Recognition of a rhodanese domain by a nanobody

The starting design was a 115-residue nanobody, modeled against a rhodanese domain-containing protein from Pseudomonadota. All structures and binding effects described here were computed, and none has been tested by experiment. Numbering runs sequentially along each chain rather than by an antibody scheme.

Target: MRKTLLVLLILSFVIVNTSRADDLAPESVKGARTISTETAKLFFNKGYLFIDVRGLEDYSVGHIPGAYHLSVRCDFDEQKLSAILNKAQPAVIYCNGSSCLGSSIAIKKAIEWGWTNIFYYREGITDWKQKSYPVFALEP

Starting design: QVQLVESGGALVQPGGSLRLSCAASGFTSDGYFLRWYRQAPGKEREWVAGMYSDSSSKSYEDSVKGRFTISRDDARNTVYLQMNSLKPEDTAVYYCNVYTPNNYWGQGTQVTVSS

Modelled complex:
């Protein structure tokens, strides 16, 4: 009885270590709707606000046209989000793609603050570019 | 308070040119995104071209790239869409749009490309 409990604890520790090597962005965020690139393009054509949560350098080199820049690390707070988006107004939040945690982190914050109509564009600008959809770059 | 009025829509023959204008009034902030959209009969509205109000950088939907040019005249608060080499598939109602952070839309101007 006691010796079998120690073996289970050792196996549990090994399993935890191997899981950390393969993490990707979550498939969903509670309180937000995950959307495909095709749906993101449809929402882009409807004029929905896009929010780019990447660093300024990535945004400057190429972003979805009209996307508002709010870096998740530096700029994404409730006051700045309130200045550009009412709580029920639809918005698409994105970063680079399925290997980028920035958009899910930003969305969790927005949902916690009371935003109710947030779309999680998990595939991000990498897949947007792969589909040859429009990209805007700030001039140097 | 922002008001957008499009003009310049007309009937033109294939291969022709047209310049659309969007007169804007009631601007209250910097950094807004200027956009042209279009909606053809029986189709979803689609984005055509865009530029930031404080930048010379421009972007276009692939089907119009090289044929259409978005521009602005800050002194007149007017956005333009120069359309060259027009094709029947360019037939649509064209809309001007400004985001600040409210979305403002014009009422549209009809462009018809037909013999």
């Amino acid at each position: 009885m006691r010796k079998t409990l120690l073996v289970l604890l050792i196996l549990s520790f090994v399993i935890v270590n191997t899981s950390r090597a393969d993490d990707l962005a979550p498939e969903s965020v509670k309180g937000a709707r995950t959307i495909s690139t095709e749906t993101a393009k449809l929402f882009f054509n409807k004029g929905y606000l896009f929010i780019d949560v990447r660093g300024l350098e990535d945004y400057s080199v190429g972003h979805i046209p009209g996307a508002y820049h709010l870096s998740v690390r530096c700029d994404f707070d409730e006051q700045k989000l309130s200045a550009i988006l009412n709580k029920a107004q639809p918005a698409v939040i994105y970063c680079n793609g399925s290997s980028c945690l920035g958009s899910s982190i930003a969305i969790k914050k927005a949902i916690e603050w009371g935003w109710t109509n947030i779309f999680y564009y998990r595939e991000g600008i990498t897949d947007w570019k792969q589909k040859s959809y429009p990209v805007f770059a700030l001039e140097p | 308070q922002v008001q957008l009025v499009e003009s310049g829509g007309a009937l033109v023959q294939p291969g022709g040119s047209l310049r659309l204008s969007c007169a804007a009034s009631g601007f209250t902030s910097d950094g807004y995104f200027l956009r042209w959209y279009r909606q053809a009969p029986g189709k979803e509205r689609e984005w055509v071209a865009g530029m930031y109000s404080d930048s010379s950088s421009k972007s276009y939907e692939d089907s119009v790239k090289g044929r259409f040019t978005i521009s602005r005249d800050d002194a007149r608060n007017t956005v333009y869409l120069q359309m060259n080499s027009l094709k029947p598939e360019d037939t649509a109602v064209y809309y001007c749009n400004v985001y600040t952070p409210n979305n403002y839309w014009g009422q549209g101007t009809q462009v018809t490309v037909s013999s």

The nanobody sat on the target with both its loops and its framework. Phe33 of CDR1 covered target Pro65 and Gly66. In CDR2, Tyr52 hydrogen-bonded to target Tyr59, His63 and the Ala67 backbone, while Ser57 and Ser59 lay against target Phe136. Framework residues Tyr37 and Trp47 met the target around Phe44 and Asn45. In CDR3, Tyr99 and Pro101 reached target Ile84, and Asn103 bonded to the backbone of target Gly47. Each round of substitution was compared with the best design so far, the incumbent.

The first round made Y52T in CDR2, and this binder was predicted to bind less avidly than the incumbent. Tyrosine had supplied hydrogen bonds and a ring against target Gly66 and Phe136. Threonine kept no lasting contact, probably because its hydroxyl sits too close to the backbone to span the gap.

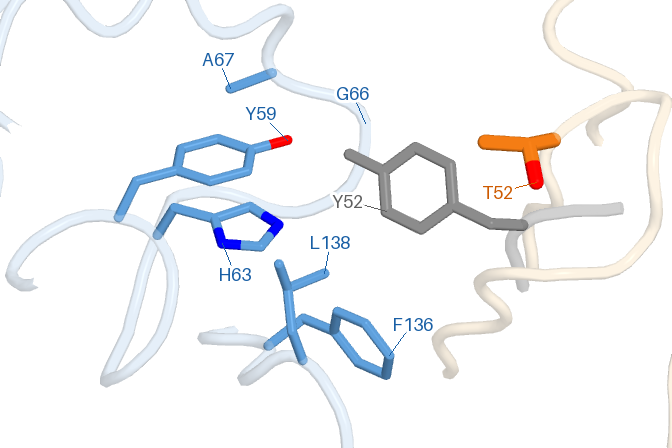
Y52T, with the old side chain gray, the new one orange, and target residues including Tyr59, His63 and Phe136 blue. Dashes in these pictures mark polar contacts in a single prediction; the description keeps to bonds found in a majority of the models.

With the incumbent as the baseline, D54S in CDR2 raised predicted affinity and was carried forward. Neither aspartate nor serine touched the target consistently, so the contacts did not explain the gain. Removing a negative charge or altering the loop's shape might have contributed.

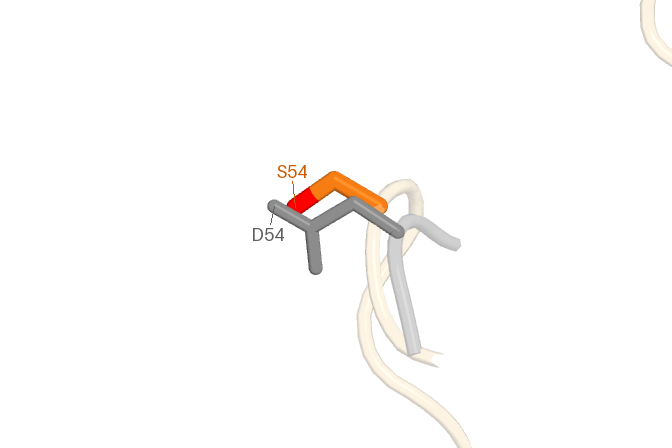
D54S, with no target residue near enough to be drawn.

Modeled binding after Y52L was much weaker. Leucine is hydrophobic but has neither a flat ring nor a hydroxyl for target Tyr59 and His63. The variant could not be placed reliably on the target, leaving its contacts unknown.

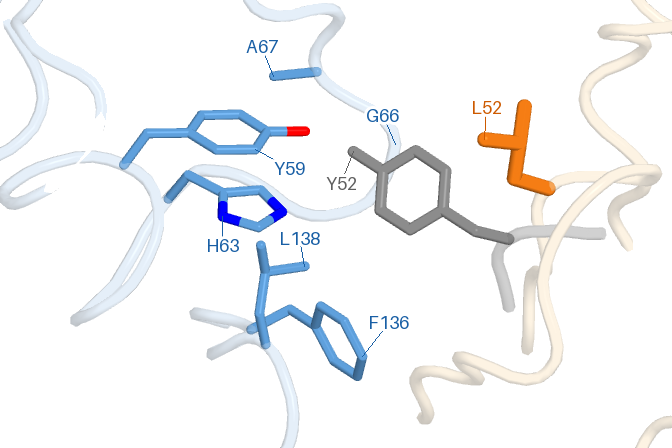
Y52L beside target Tyr59, His63, Ala67 and Phe136.

The binder with Y52F was expected to bind less avidly than the incumbent. Phenylalanine still rested on target Gly66, but the hydrogen bonds and the Phe136 contact disappeared. Since only a hydroxyl had been removed, that group probably both bonded to the target and helped seat the ring.

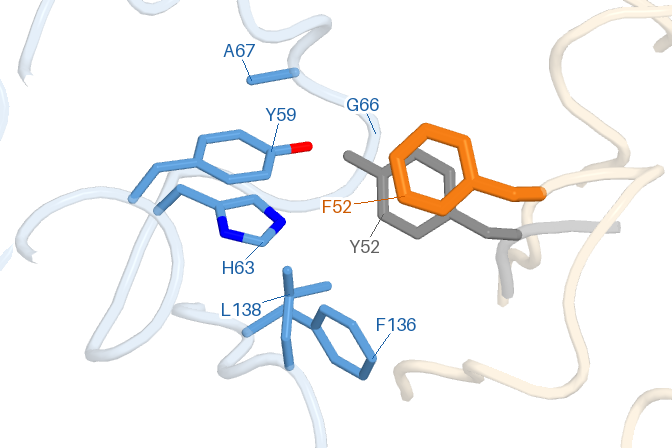
Y52F with target Tyr59, His63, Gly66 and Phe136.

Together, G50Q in CDR2 and Y99S and N103Q in CDR3 sharply lowered predicted affinity. Gly50 had made no regular contact. Tyr99 had lain against target Leu49 and bonded to Gln89 and the Ile84 backbone, and Asn103 had held the Gly47 backbone. No dependable complex emerged, so added bulk, a missing ring and a longer amide could not be separated as causes.

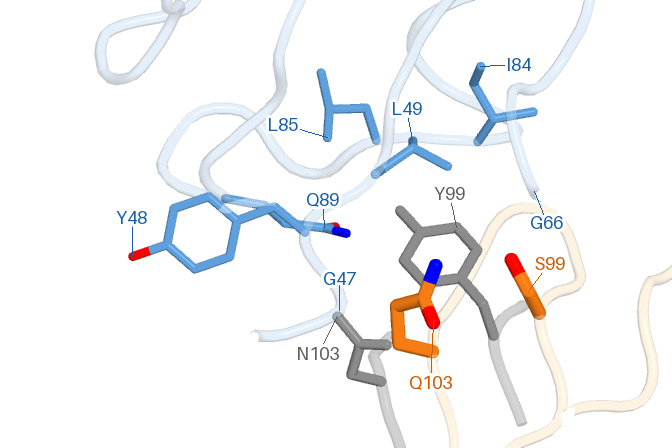
Y99S and N103Q near target Gly47, Leu49, Ile84 and Gln89.

Computed binding after F33H, S57L and N103S, one substitution in each CDR, was much weaker. His33 gained a hydrogen bond to the target's Gly66 backbone and touched Tyr68, while Leu57 kept the contact with target Phe136. Ser103, however, only grazed target Gly47, which binder Arg35 also ceased to touch. The lost Asn103 bond was a plausible cause, though it was not isolated.

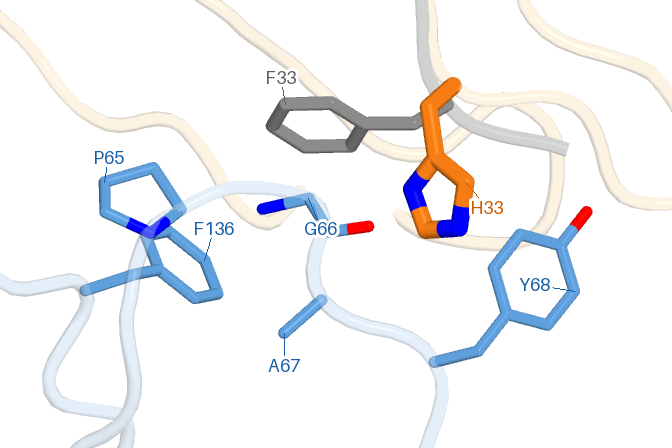
F33H beside target Pro65, Gly66 and Tyr68.

The binder with F33Y in CDR1 was predicted to bind more avidly, and it became the incumbent. Phenylalanine had rested on target Gly66 in the preceding design, whereas tyrosine covered Pro65 as well. Its hydroxyl found no regular partner on the target, so a better-seated ring was one possible explanation.

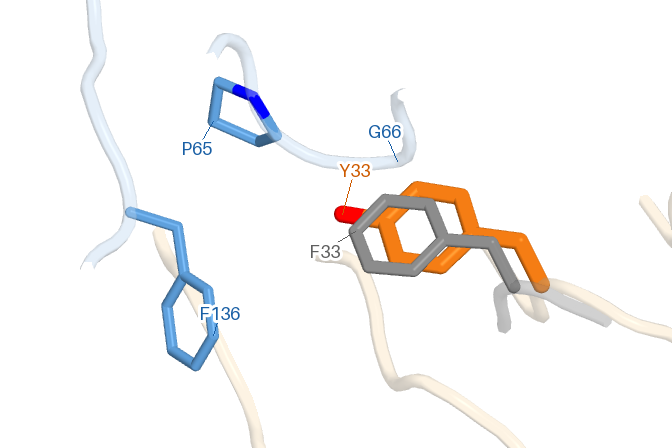
F33Y with target Pro65, Gly66 and Phe136.

Against this baseline, P101L in CDR3 left predicted affinity about level and was not retained. Leucine made nonpolar contacts with target Ile84 and Leu85. However, the backbone bond from position 101 to target Gln89 was lost, as was the bond from binder Asn102 to target Asn86. The gains and losses may have canceled.

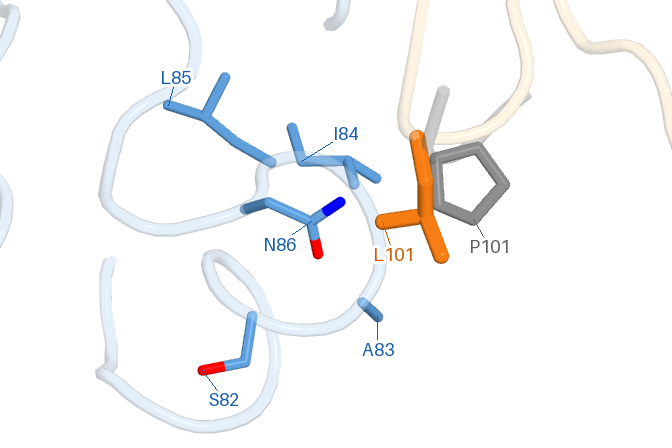
P101L beside target Ile84, Leu85 and Asn86.

Modeled binding after Y33R, S57N and Y99R was much weaker, and the binder's position was too uncertain to assign contacts. Flexible, charged arginines had replaced the rings against target Pro65, Gly66 and Leu49, while asparagine replaced the serine beside target Phe136. Charge may have suited these largely nonpolar patches poorly, but no single substitution could be blamed.

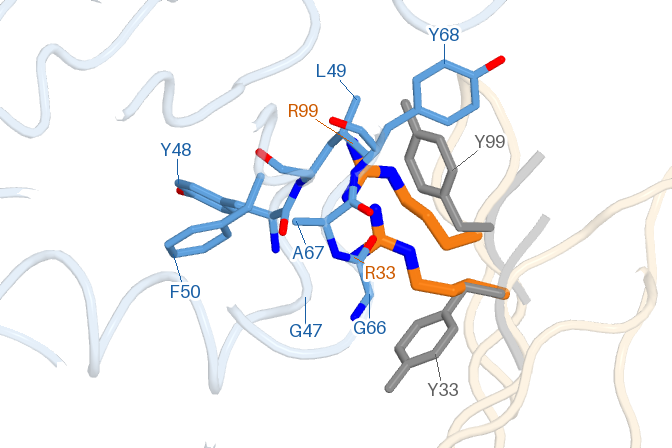
Y33R and Y99R laid onto the earlier design's pose, near target Leu49, Gly66 and Tyr68.

Y52L was tried again, now alongside Tyr33, and this binder was expected to bind far less avidly than the incumbent. Tyr52 had bonded to target His63 and the backbones of Gly66 and Ala67, and had touched Phe136. Leucine maintained none of these contacts, again suggesting that hydrophobic bulk could not replace tyrosine here.

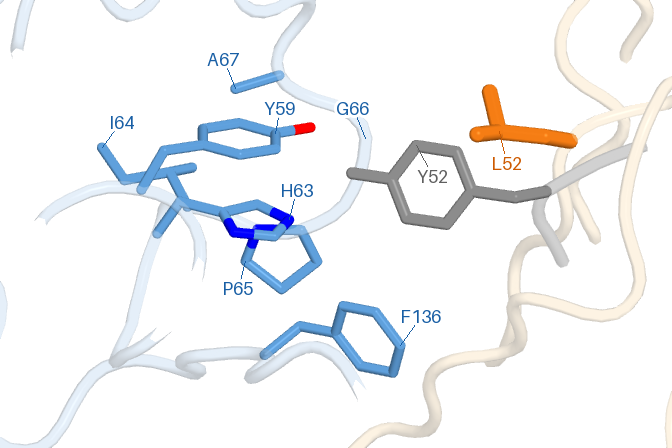
Y52L with target His63, Gly66, Ala67 and Phe136.

Relative to the incumbent, Y99F in CDR3 lowered predicted affinity. The ring stayed against target Leu49, and binder Pro101 gained contact with target Ile84, but the hydrogen bonds to Gln89 and the Ile84 backbone vanished. As at position 52, the hydroxyl appeared to supply something the ring alone could not.

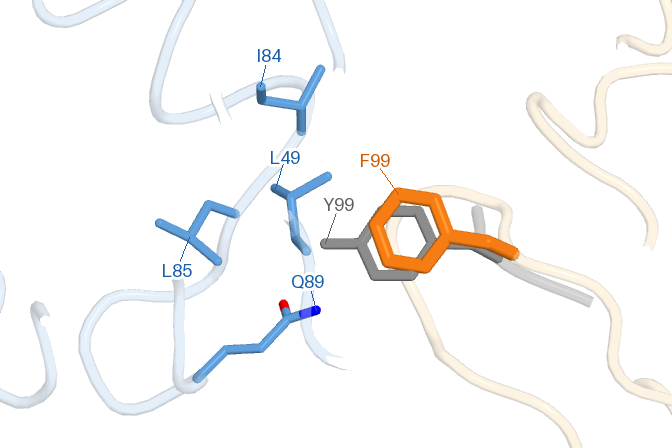
Y99F near target Leu49, Ile84 and Gln89.

Computed binding after N102E in CDR3 was about the same, and the incumbent stood. Asparagine had bonded to target Asn86, whereas glutamate only brushed Asn86 and Gln89. Binder Pro101 again settled against target Ile84. Either this compensated, or the lost bond had been worth little.

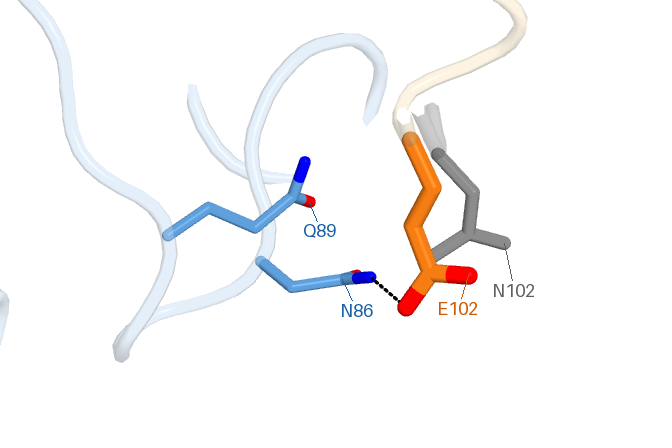
N102E beside target Asn86 and Gln89.

The binder with Y33F, T100I and P101K was predicted to bind more avidly and became the incumbent. The restored Phe33 covered target Pro65, Gly66 and Phe136. In CDR3, Thr100 had skimmed target Ile84, and isoleucine made no persistent contact. Lys101 kept proline's backbone bond to target Gln89, lay along Ala83 and Ile84, and bonded to the Ser82 backbone. Lysine's hydrocarbon stem and amino tip seemed suited to this helix end, although the substitutions were not tested separately. Elsewhere, binder Ser57, Ser59 and Asn102 gained bonds to the target's Ala137 backbone, Val135 backbone and Gln89, respectively. Binder Tyr32 and Arg35 lost their contacts with target Tyr68 and Gly47.

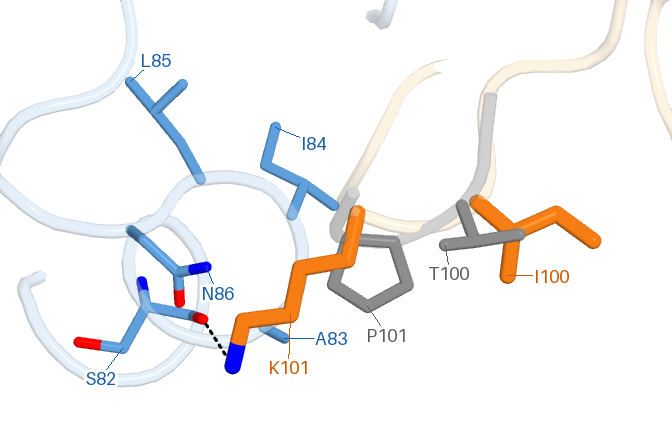
P101K and T100I near target Ser82, Ala83 and Ile84.

From that baseline, S59I in CDR2 with K101Y and N103S in CDR3 greatly lowered predicted affinity. Ile59 spread over target Pro65, Pro134, Val135 and Phe136 but gave up the Val135 backbone bond. Tyr101 bonded to target Asn86 instead of Ser82 and Gln89, and Ser103 scarcely reached target Gly47. Binder Tyr37 and Tyr52 gained backbone bonds, while Phe33, Tyr37 and Trp47 each lost some packing. The added nonpolar contact apparently did not make up for the combined losses.

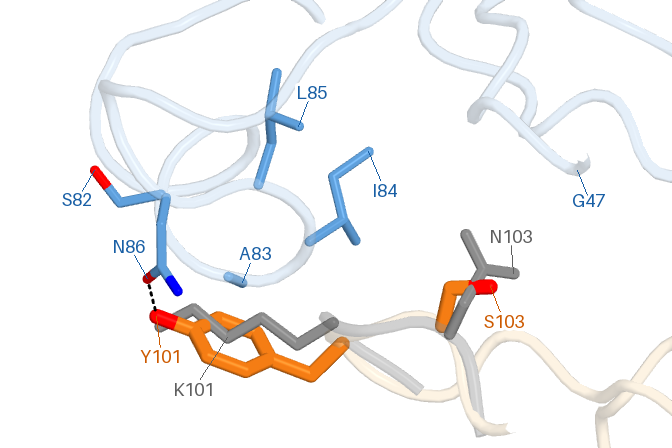
K101Y and N103S with target Gly47, Ser82, Ile84 and Asn86.

Modeled binding after F33T, S57H and K101S was much weaker. Thr33 hardly met target Gly66 and left Pro65 and Phe136. His57 kept serine's bond to target Glu139 and reached Leu138, but lost the Ala137 backbone bond, and binder Ser59 released target Val135. Ser101 bonded to the target's Ala83 backbone without lysine's packing. Binder Arg35 and Tyr52 also gained backbone bonds, so shrinking the side chains at 33 and 101 may have cost more than new bonds returned.

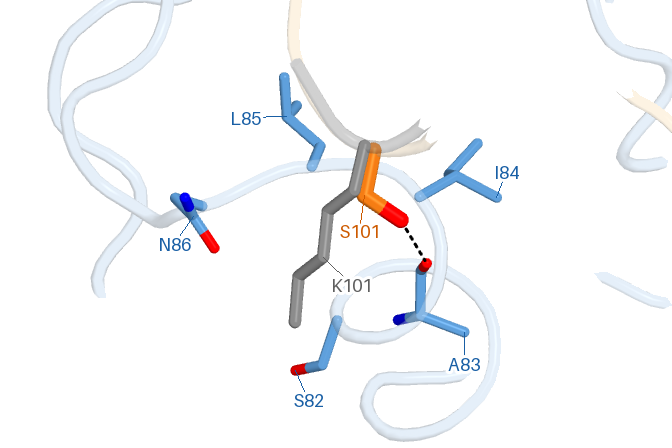
K101S beside target Ser82, Ala83 and Ile84.

The best design overall carried D54S, T100I and P101K, with phenylalanine back at position 33. It was predicted to bind far more strongly than the starting design, and its interface was modeled with confidence.

Final design: QVQLVESGGALVQPGGSLRLSCAASGFTSDGYFLRWYRQAPGKEREWVAGMYSSSSSKSYEDSVKGRFTISRDDARNTVYLQMNSLKPEDTAVYYCNVYIKNNYWGQGTQVTVSS

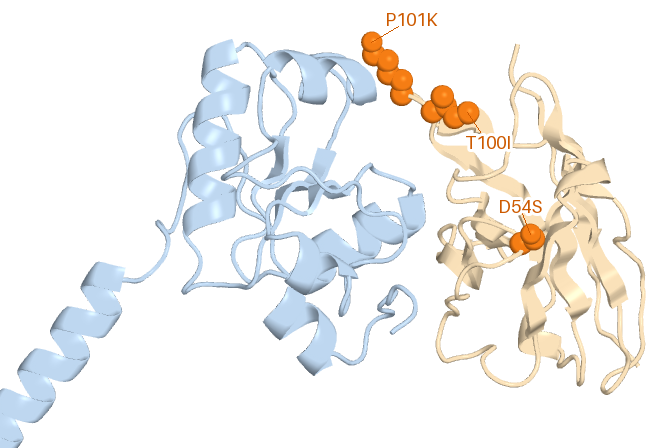
The whole final complex, with the target pale blue, the binder pale orange, and side chains differing from the start as orange spheres.

For this target, the predictions favored rings combined with well-placed hydrogen bonds. The clearest preferences were for binder Tyr52, reaching toward target Tyr59 and His63, and binder Tyr99, lying on target Leu49 and bonding to the Ile84 backbone. Even phenylalanine fell short at both. Position 33 did best with phenylalanine or tyrosine over target Pro65 and Gly66, and position 54 favored serine over aspartate. Evidence from combined substitutions, and therefore less certain, supported Lys101 along target Ser82 to Ile84, Asn103 at target Gly47, and serines at 57 and 59 beside target Phe136. Position 102 tolerated glutamate. The framework was never varied, but Tyr37 and Trp47 provided packing, and binder Glu44 and Glu61 formed salt bridges with target Lys46 and Lys41 in the final model. The predictions argued against removing either tyrosine hydroxyl, replacing the interface rings with small or charged residues, or trading established hydrogen bonds for bulk alone.